# Side-chain changes in a nanobody designed against a spider Apple domain

## Target and site

The target is an Apple domain-containing protein from spiders of the superfamily Araneoidea, possibly one domain of a longer chain.

Target sequence: MILNRPFIFTDSPCHRQWSFDRIPGVQLFGYDDKPLSNIESRDVCLEKCNIEDSFVCRSARYDRLKKTCVLSRHDRRTAPEAFRKSLRQVEYLENQCVTGGKHVH

The site comprises a strand, an adjacent helix and neighboring loops. The binder is a 120-residue nanobody, numbered sequentially along its chain, as is the target.

Starting design: QVQLQESGGGLVQAGGSLRLSCAASGSTFNIVITGWYRQAPGKQRELVAAIKRSGGIFYANSVKGRFTISRDNAANTVYLQMNSLKPEDTAVYYCNVEQRLPNGRFLSYWGQGTQVTVSS

In silico complex, binder last:
Amino acid sequence: MILNRPFIFTDSPCHRQWSFDRIPGVQLFGYDDKPLSNIESRDVCLEKCNIEDSFVCRSARYDRLKKTCVLSRHDRRTAPEAFRKSLRQVEYLENQCVTGGKHVH
Amino acid sequence: QVQLQESGGGLVQAGGSLRLSCAASGSTFNIVITGWYRQAPGKQRELVAAIKRSGGIFYANSVKGRFTISRDNAANTVYLQMNSLKPEDTAVYYCNVEQRLPNGRFLSYWGQGTQVTVSS
Repeated sequence: MILNRPFIFTDSPCHRQWSFDRIPGVQLFGYDDKPLSNIESRDVCLEKCNIEDSFVCRSARYDRLKKTCVLSRHDRRTAPEAFRKSLRQVEYLENQCVTGGKHVH
Repeated sequence: QVQLQESGGGLVQAGGSLRLSCAASGSTFNIVITGWYRQAPGKQRELVAAIKRSGGIFYANSVKGRFTISRDNAANTVYLQMNSLKPEDTAVYYCNVEQRLPNGRFLSYWGQGTQVTVSS
């Protein structure tokens, strides 16, 4: 069920631009498609994933201490074996607005 | 190294207009995307508009139809024309560029920001 909420200016699945699930302390190992440095915040990392058009950005990893944002064309469903606990203080960010039939619950 | 200088911010009444400039200097080779972000007090920095070297343009839904991003390649400058300004547009506006390095990695550079204040 997808509800259109044009009069609510809050985050919702794909309503405005993007929606991401955030899971701290885990990462997707080995699928670093676009590593970016000097990324100020998690929200900037999400925006970089949202505007990426050379591949479908399914997930990102943000490291707040290093200010790094790594974009990936993979996520938990496409590469479940790579999705594991990280020893680093990173955040896994999974795009909920992936075009082409990919959905997460 | 790339240095970015924003200018053009200030105080304006609602319904007014401002034009922001982001001048890039230094080693400006392979800048592939330039974007404008904004951050209001107590909020996270959000993307407003971006222009790719290829010419592709992105706008946040909140600014579509009101803001226009453009580029002057001869001046290494990207502009954000902001029309029909609302109090909700009040924020520090930051310029950001992505530079692709010869080794295939990307660096992101930020300007210092310019304040935009829209009064009712």

All structures and binding outcomes here come from computation, not measurement.

In the starting model, the binder's CDR3 loop runs along the target strand, Lys34 to Ser37. Binder framework residues cover the target helix at Asp43, Val44, Glu47 and Ile51, while CDR2 reaches target Ile51 and Asp53. Each candidate is built from, and compared with, the working design, the best obtained up to that point.

## Lys52Arg/Ser108Tyr

Relative to the starting design, Lys52Arg/Ser108Tyr weakens the predicted interaction. Binder Lys52, in CDR2, forms a salt bridge with target Asp53. Binder Ser108, in CDR3, hydrogen-bonds to target Ser37 and Asn38. The candidate cannot be placed reliably on the target, so its contacts are unknown. Arginine keeps the charge whereas tyrosine adds much bulk, but the two effects are not separated. The pair is dropped.

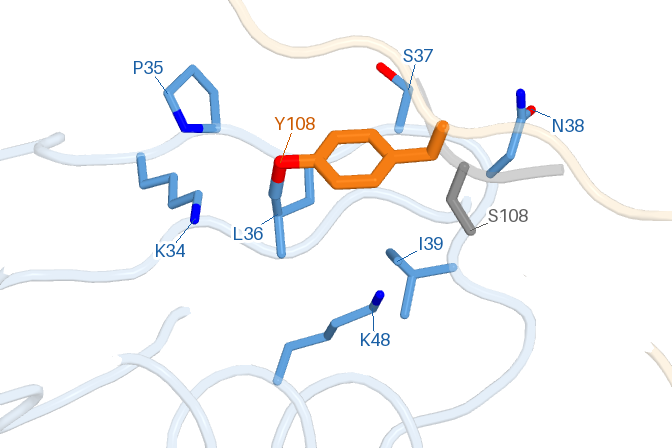
Ser108Tyr near target Ser37, Asn38 and Ile39, with the old side chain in gray, the new one in orange and target residues in blue. These views use one predicted model apiece and draw its polar contacts as dashes; a bond that most other predictions lack is treated as absent in the text.

## Leu107Ala/Ser108Ile

If Leu107Ala/Ser108Ile is engineered into CDR3, the target is expected to find the binder a looser partner. Binder Leu107 only grazes target Ser37, while Ser108 lies against target Asn38. No dependable complex emerges. A branched, nonpolar isoleucine may fit poorly at this backbone pairing, although the alanine could also contribute. Neither change is kept.

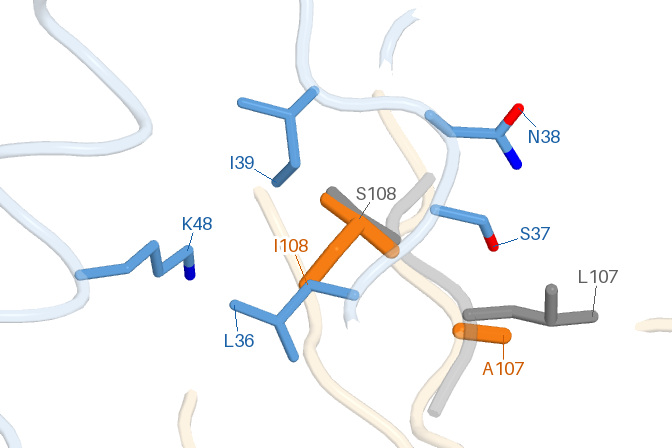
Ser108Ile and Leu107Ala beside target Leu36, Ser37 and Asn38.

## Gly56Ser/Phe106Tyr

In the Gly56Ser/Phe106Tyr candidate, predicted recognition of the target is better. Binder Ser56 brushes target Asp53, where the CDR2 glycine had no stable contact. In CDR3, Tyr106 preserves the phenylalanine's packing on target Lys34 and Leu36 and extends its backbone pairing with target Ser37 to Pro35. Either change could be responsible, and both enter the working design.

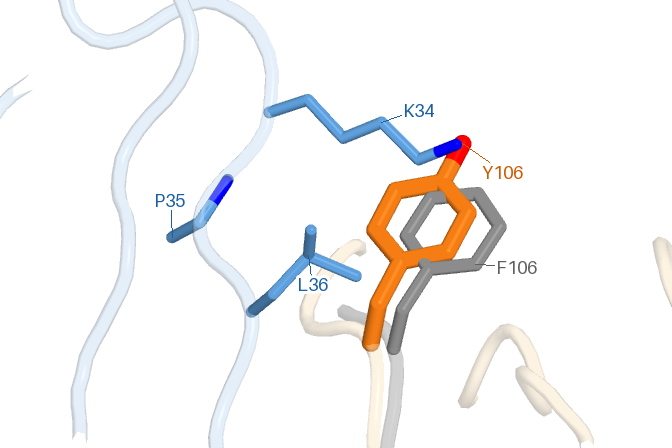
Phe106Tyr with target Lys34, Pro35 and Leu36.

## Thr34Ser

Put simply, Thr34Ser makes the binder stick more tightly in the model. Neither side chain at this CDR1 position makes lasting contact with the target, so contacts do not explain the gain. Removing a methyl group may ease packing within the nanobody. Ser34 is carried forward.

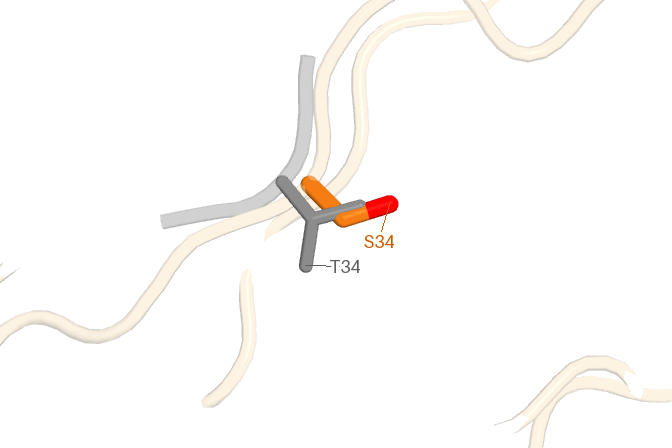
Thr34Ser, with no target residue close enough to be drawn.

## Phe58Leu

Relative to the working design, Phe58Leu gives a weaker computed interaction. Leucine at this CDR2 position still rests on target Ile51, as phenylalanine does. Binder Ile33 gains contact with Ile51, but framework Leu47 loses it. The shorter, branched side chain may cover this hydrophobic spot less well. Phe58 stays.

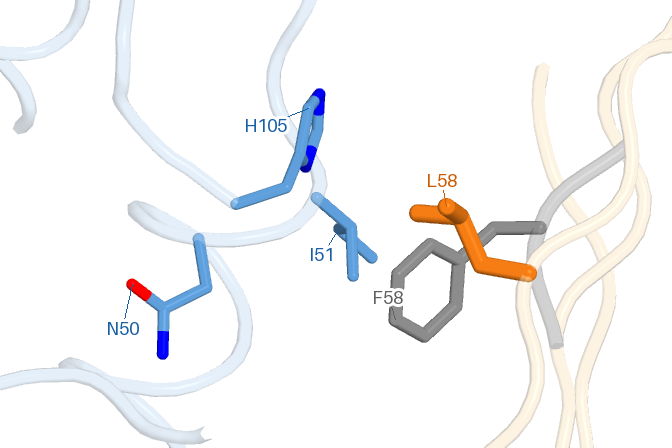
Phe58Leu near target Asn50 and Ile51.

## Ser108Tyr

With Ser108Tyr alone, the target is predicted to find the binder a far looser partner. Binder Ser108 sits against target Asn38 and bonds through its backbone to target Ser37 and Asn38, whereas the tyrosine candidate has no trustworthy placement. The ring probably crowds the closely paired chains, which could also account for the Lys52Arg/Ser108Tyr result. Serine is retained.

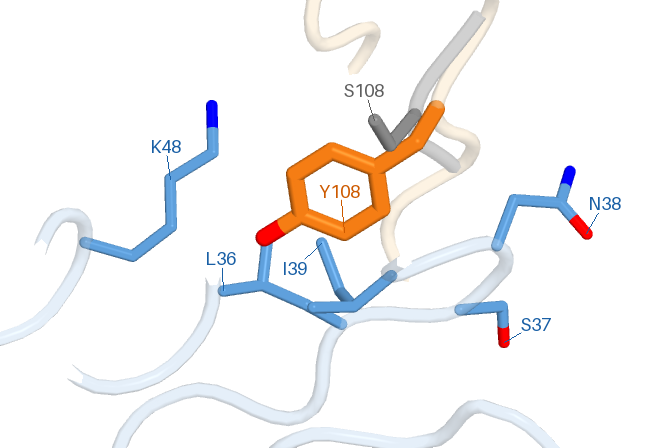
Ser108Tyr laid onto the earlier design's pose, near target Ser37, Asn38 and Ile39.

## Glu98Asp

In the Glu98Asp candidate, modelled recognition is far better. Binder Glu98, in CDR3, forms salt bridges with target Lys34 and Lys48 and leans on Leu36 and Lys48. Of these contacts, Asp98 keeps only the Lys48 bridge, while binder Tyr37 picks up packing against target Glu47. The shorter acid may hold Lys48 with less strain, so that fit matters more than the number of partners. Asp98 is adopted.

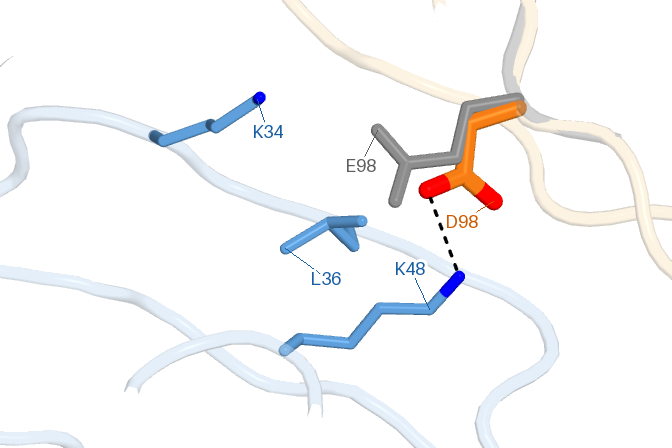
Glu98Asp with target Lys34, Leu36 and Lys48.

## Phe58Tyr/Leu107Asn

Phe58Tyr/Leu107Asn leaves the binder sticking about as before, by prediction. Binder Tyr58 keeps a ring against target Ile51. Binder Asn107 skims target Ser37, where leucine skims both Ser37 and Asn38. Binder Asp98 and Arg105 gain contact with target Leu36 and Pro35, respectively, without net benefit. The working design is unchanged.

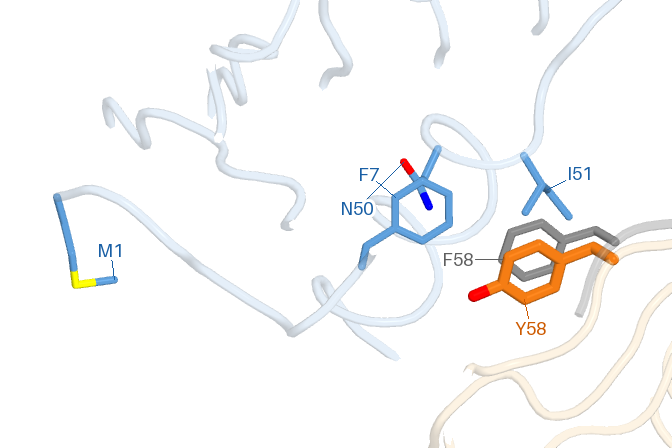
Phe58Tyr near target Phe7, Asn50 and Ile51.

## Asn96Gly

Relative to the working design, Asn96Gly makes the predicted interaction much weaker. Binder Asn96, at the base of CDR3, hydrogen-bonds to target Lys48, the partner of binder Asp98. With glycine, the model finds no convincing arrangement. Loss of the amide and a more flexible backbone are both plausible causes. Asn96 is kept.

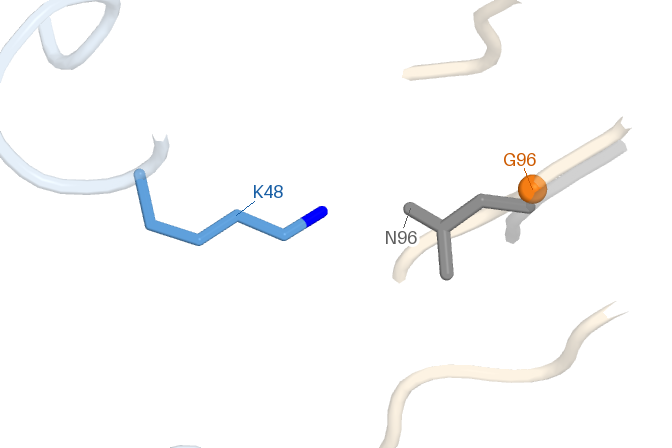
Asn96Gly beside target Lys48.

## Ser54Arg/Leu107Gln

If Ser54Arg/Leu107Gln is introduced, the target is expected to find an essentially unchanged partner. Binder position 54, in CDR2, has no persistent target contact as serine or arginine. Gln107, like leucine, only brushes target Ser37 and Asn38. A hydrogen bond appears between binder Ser56 and target Asp53 but brings no overall gain, and the pair is set aside.

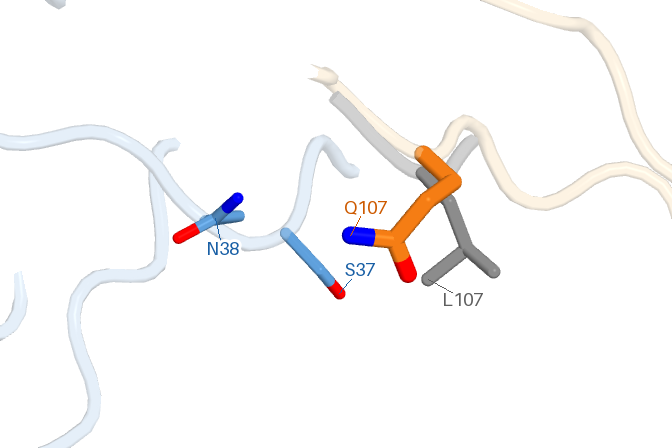
Leu107Gln next to target Ser37 and Asn38.

## Ile57Leu

In the Ile57Leu candidate, computed recognition is intact. This CDR2 residue makes no regular contact with the target in either form, consistent with a neutral exchange of similar hydrophobic side chains. Ile57 remains.

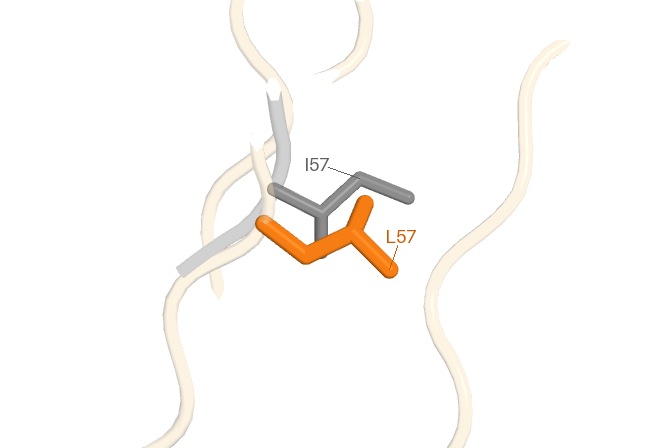
Ile57Leu, with no target residue near enough to be shown.

## Asp98Ser/Gly104Leu

Put simply, Asp98Ser/Gly104Leu makes the binder stick far less tightly in the prediction. Serine cannot form the salt bridge from binder Asp98 to target Lys48. Leucine adds bulk where binder Gly104 just reaches target Pro35, and may restrict the CDR3 backbone. No reliable complex is obtained, and either change could be the cause. Both are discarded.

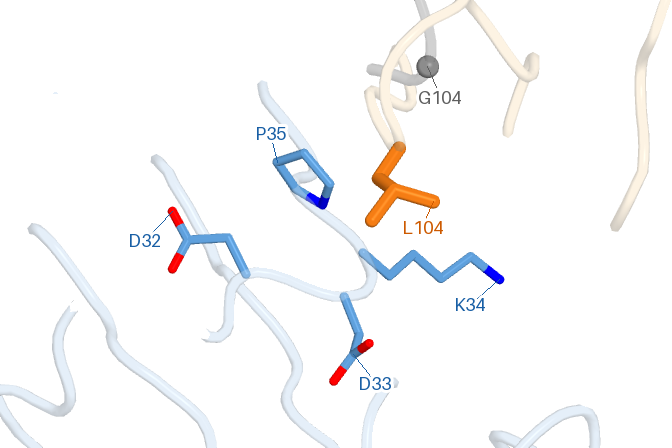
Gly104Leu laid onto the earlier design's pose, near target Asp33, Lys34 and Pro35.

## Ser34Thr/Tyr106Phe

Relative to the working design, the double reversion Ser34Thr/Tyr106Phe weakens the modelled interaction. Binder residue 34 again has no stable target contact. Binder Phe106 keeps the backbone pairing but loses the tyrosine's packing on target Pro35, while binder Asp98 gains contact with target Leu36. Because Thr34Ser helped alone, its reversal may explain the decline without any contribution from position 106. Ser34 and Tyr106 stay.

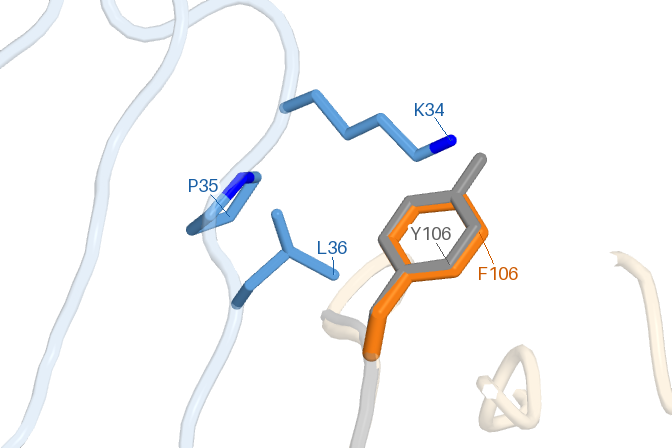
Tyr106Phe with target Lys34, Pro35 and Leu36.

## Ile33Tyr

With Ile33Tyr in CDR1, the target is predicted to find the binder a looser partner. Tyrosine packs against target Ile51, which isoleucine only grazes, and binder Ser56 gains a hydrogen bond to target Asp53. However, framework Arg45 loses contact with target Val44. The ring may shift the binder on the helix, trading one contact for another. The change is not kept.

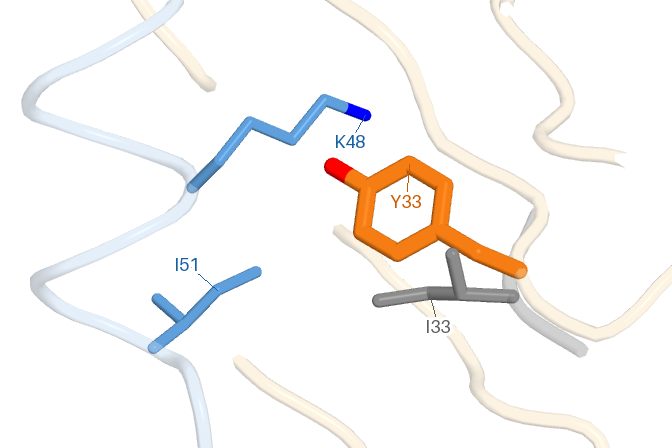
Ile33Tyr near target Lys48 and Ile51.

## Leu107Phe/Ser108Thr

In the Leu107Phe/Ser108Thr candidate, predicted recognition is far poorer. Binder Phe107 presses on target Ser37 and Asn38, which leucine touches only lightly. Binder Thr108 retains the backbone hydrogen bonds but packs against target Ile39 instead of Asn38, and binder Arg45 loses target Val44. Added bulk at either position may displace the binder even though the backbone pairing survives. The pair is dropped.

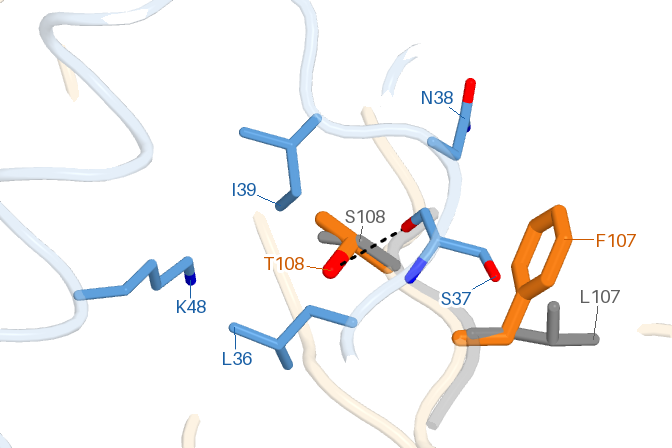
Ser108Thr and Leu107Phe beside target Ser37, Asn38 and Ile39.

## Gly104Lys/Ser108Asp

Gly104Lys/Ser108Asp makes the binder stick much less tightly, according to the model. Larger, charged side chains replace binder Gly104, near target Pro35, and Ser108, against target Asn38. The resulting complex is too uncertain for contacts to be assigned. The outcome fits a preference for small residues at these positions without showing which matters here. Neither change is retained.

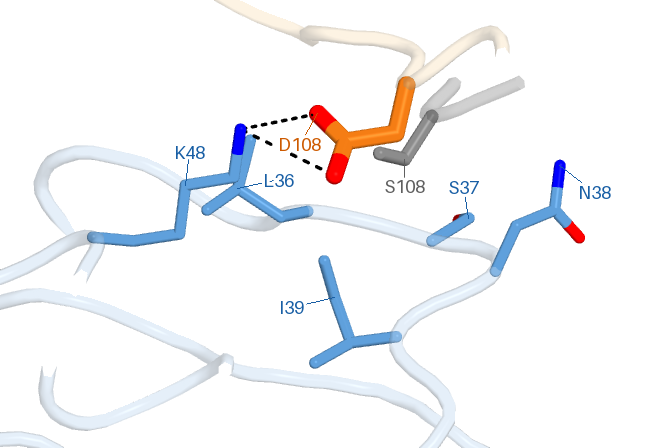
Ser108Asp near target Ser37, Asn38 and Lys48.

## Ile33Glu/Leu107Ile

Relative to the working design, Ile33Glu/Leu107Ile strengthens the predicted interaction. Binder Glu33 exchanges a glancing contact with target Ile51 for a salt bridge to target Lys48. Ile107, like leucine, only skims target Ser37 and Asn38.

CDR2 contacts also shift. Binder Lys52 loses its salt bridge with target Asp53, settles against target Ile51 and approaches the like charge of target Lys34, while binder Ser54 hydrogen-bonds to target Asp53. The new bridge to Lys48 is a plausible source of the gain, though neither change is tested alone. Both are carried forward.

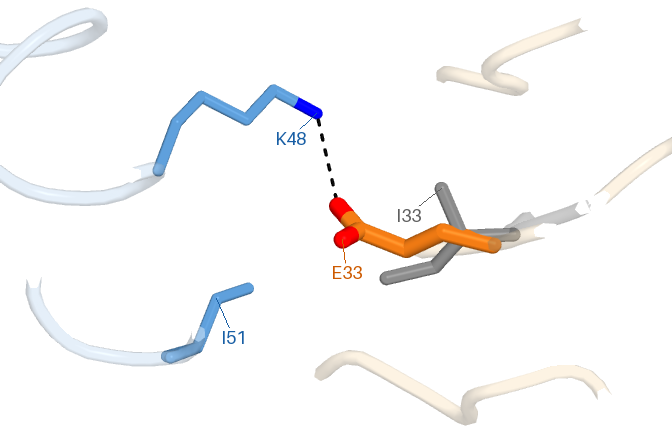
Ile33Glu with target Lys48 and Ile51.

## Phe58Lys

If Phe58Lys is engineered into the binder, the target is expected to find it about as tight a partner. The long lysine chain keeps the packing on target Ile51, and its amine forms a salt bridge with target Asp53. Meanwhile, binder Lys52 loses contact with target Ile51, and binder Ser54 loses its bond to target Asp53. The gains and losses appear to cancel, and Phe58 stays.

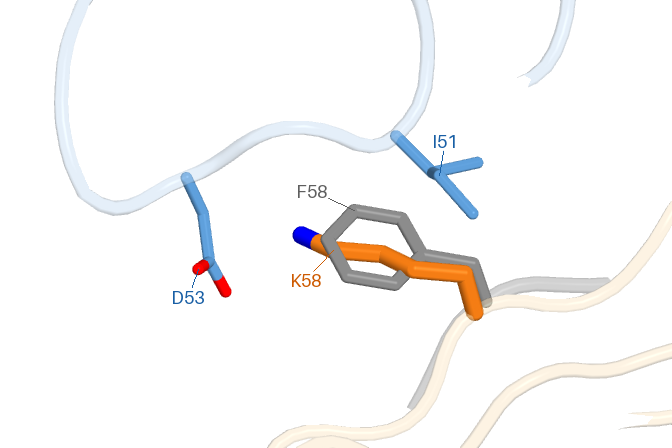
Phe58Lys with target Ile51 and Asp53.

## The resulting design

The best design overall is Ile33Glu/Thr34Ser/Gly56Ser/Glu98Asp/Phe106Tyr/Leu107Ile. It is predicted to bind far better than the starting design, with a confidently modelled interface.

Final sequence: QVQLQESGGGLVQAGGSLRLSCAASGSTFNIVESGWYRQAPGKQRELVAAIKRSGSIFYANSVKGRFTISRDNAANTVYLQMNSLKPEDTAVYYCNVDQRLPNGRYISYWGQGTQVTVSS

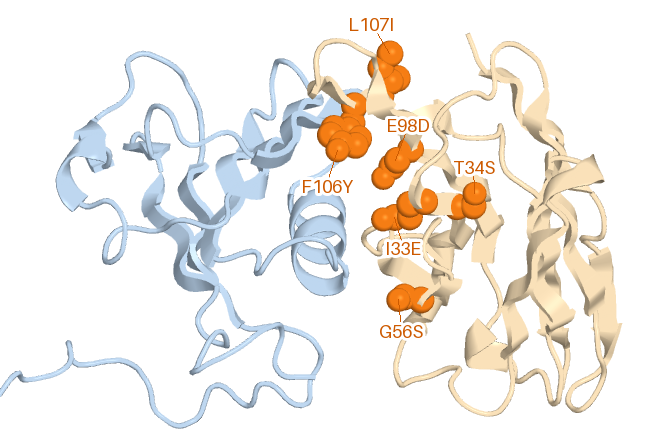
The whole final complex, with the target in pale blue, the binder in pale orange and side chains that differ from the start as orange spheres.

## What the predictions favor for this target

The predictions favor acidic and polar groups around target Lys48: the short acid Asp98, the amide of Asn96 and, less certainly, Glu33. Along the target strand, they favor CDR3 backbone pairing, with an aromatic residue at binder position 106 covering target Lys34 to Leu36 and a small serine at 108.

On the target helix, binder Tyr37, Gln44, Arg45, Leu47 and Trp110 supply framework packing, though none was varied. Target Ile51 appears to suit a ring or a long side chain at binder position 58. Binder Ser54 and Ser56 hydrogen-bond to target Asp53, and serine is preferred to threonine at binder position 34 despite making no steady contact.

The changes to avoid in the binder are glycine at 96, leucine at 58, tyrosine at 33 and bulk at 108. Replacing Gly104 or removing the acid at 98 also looks risky, although both were tried only alongside another change. Added contacts alone do not ensure a better predicted binder.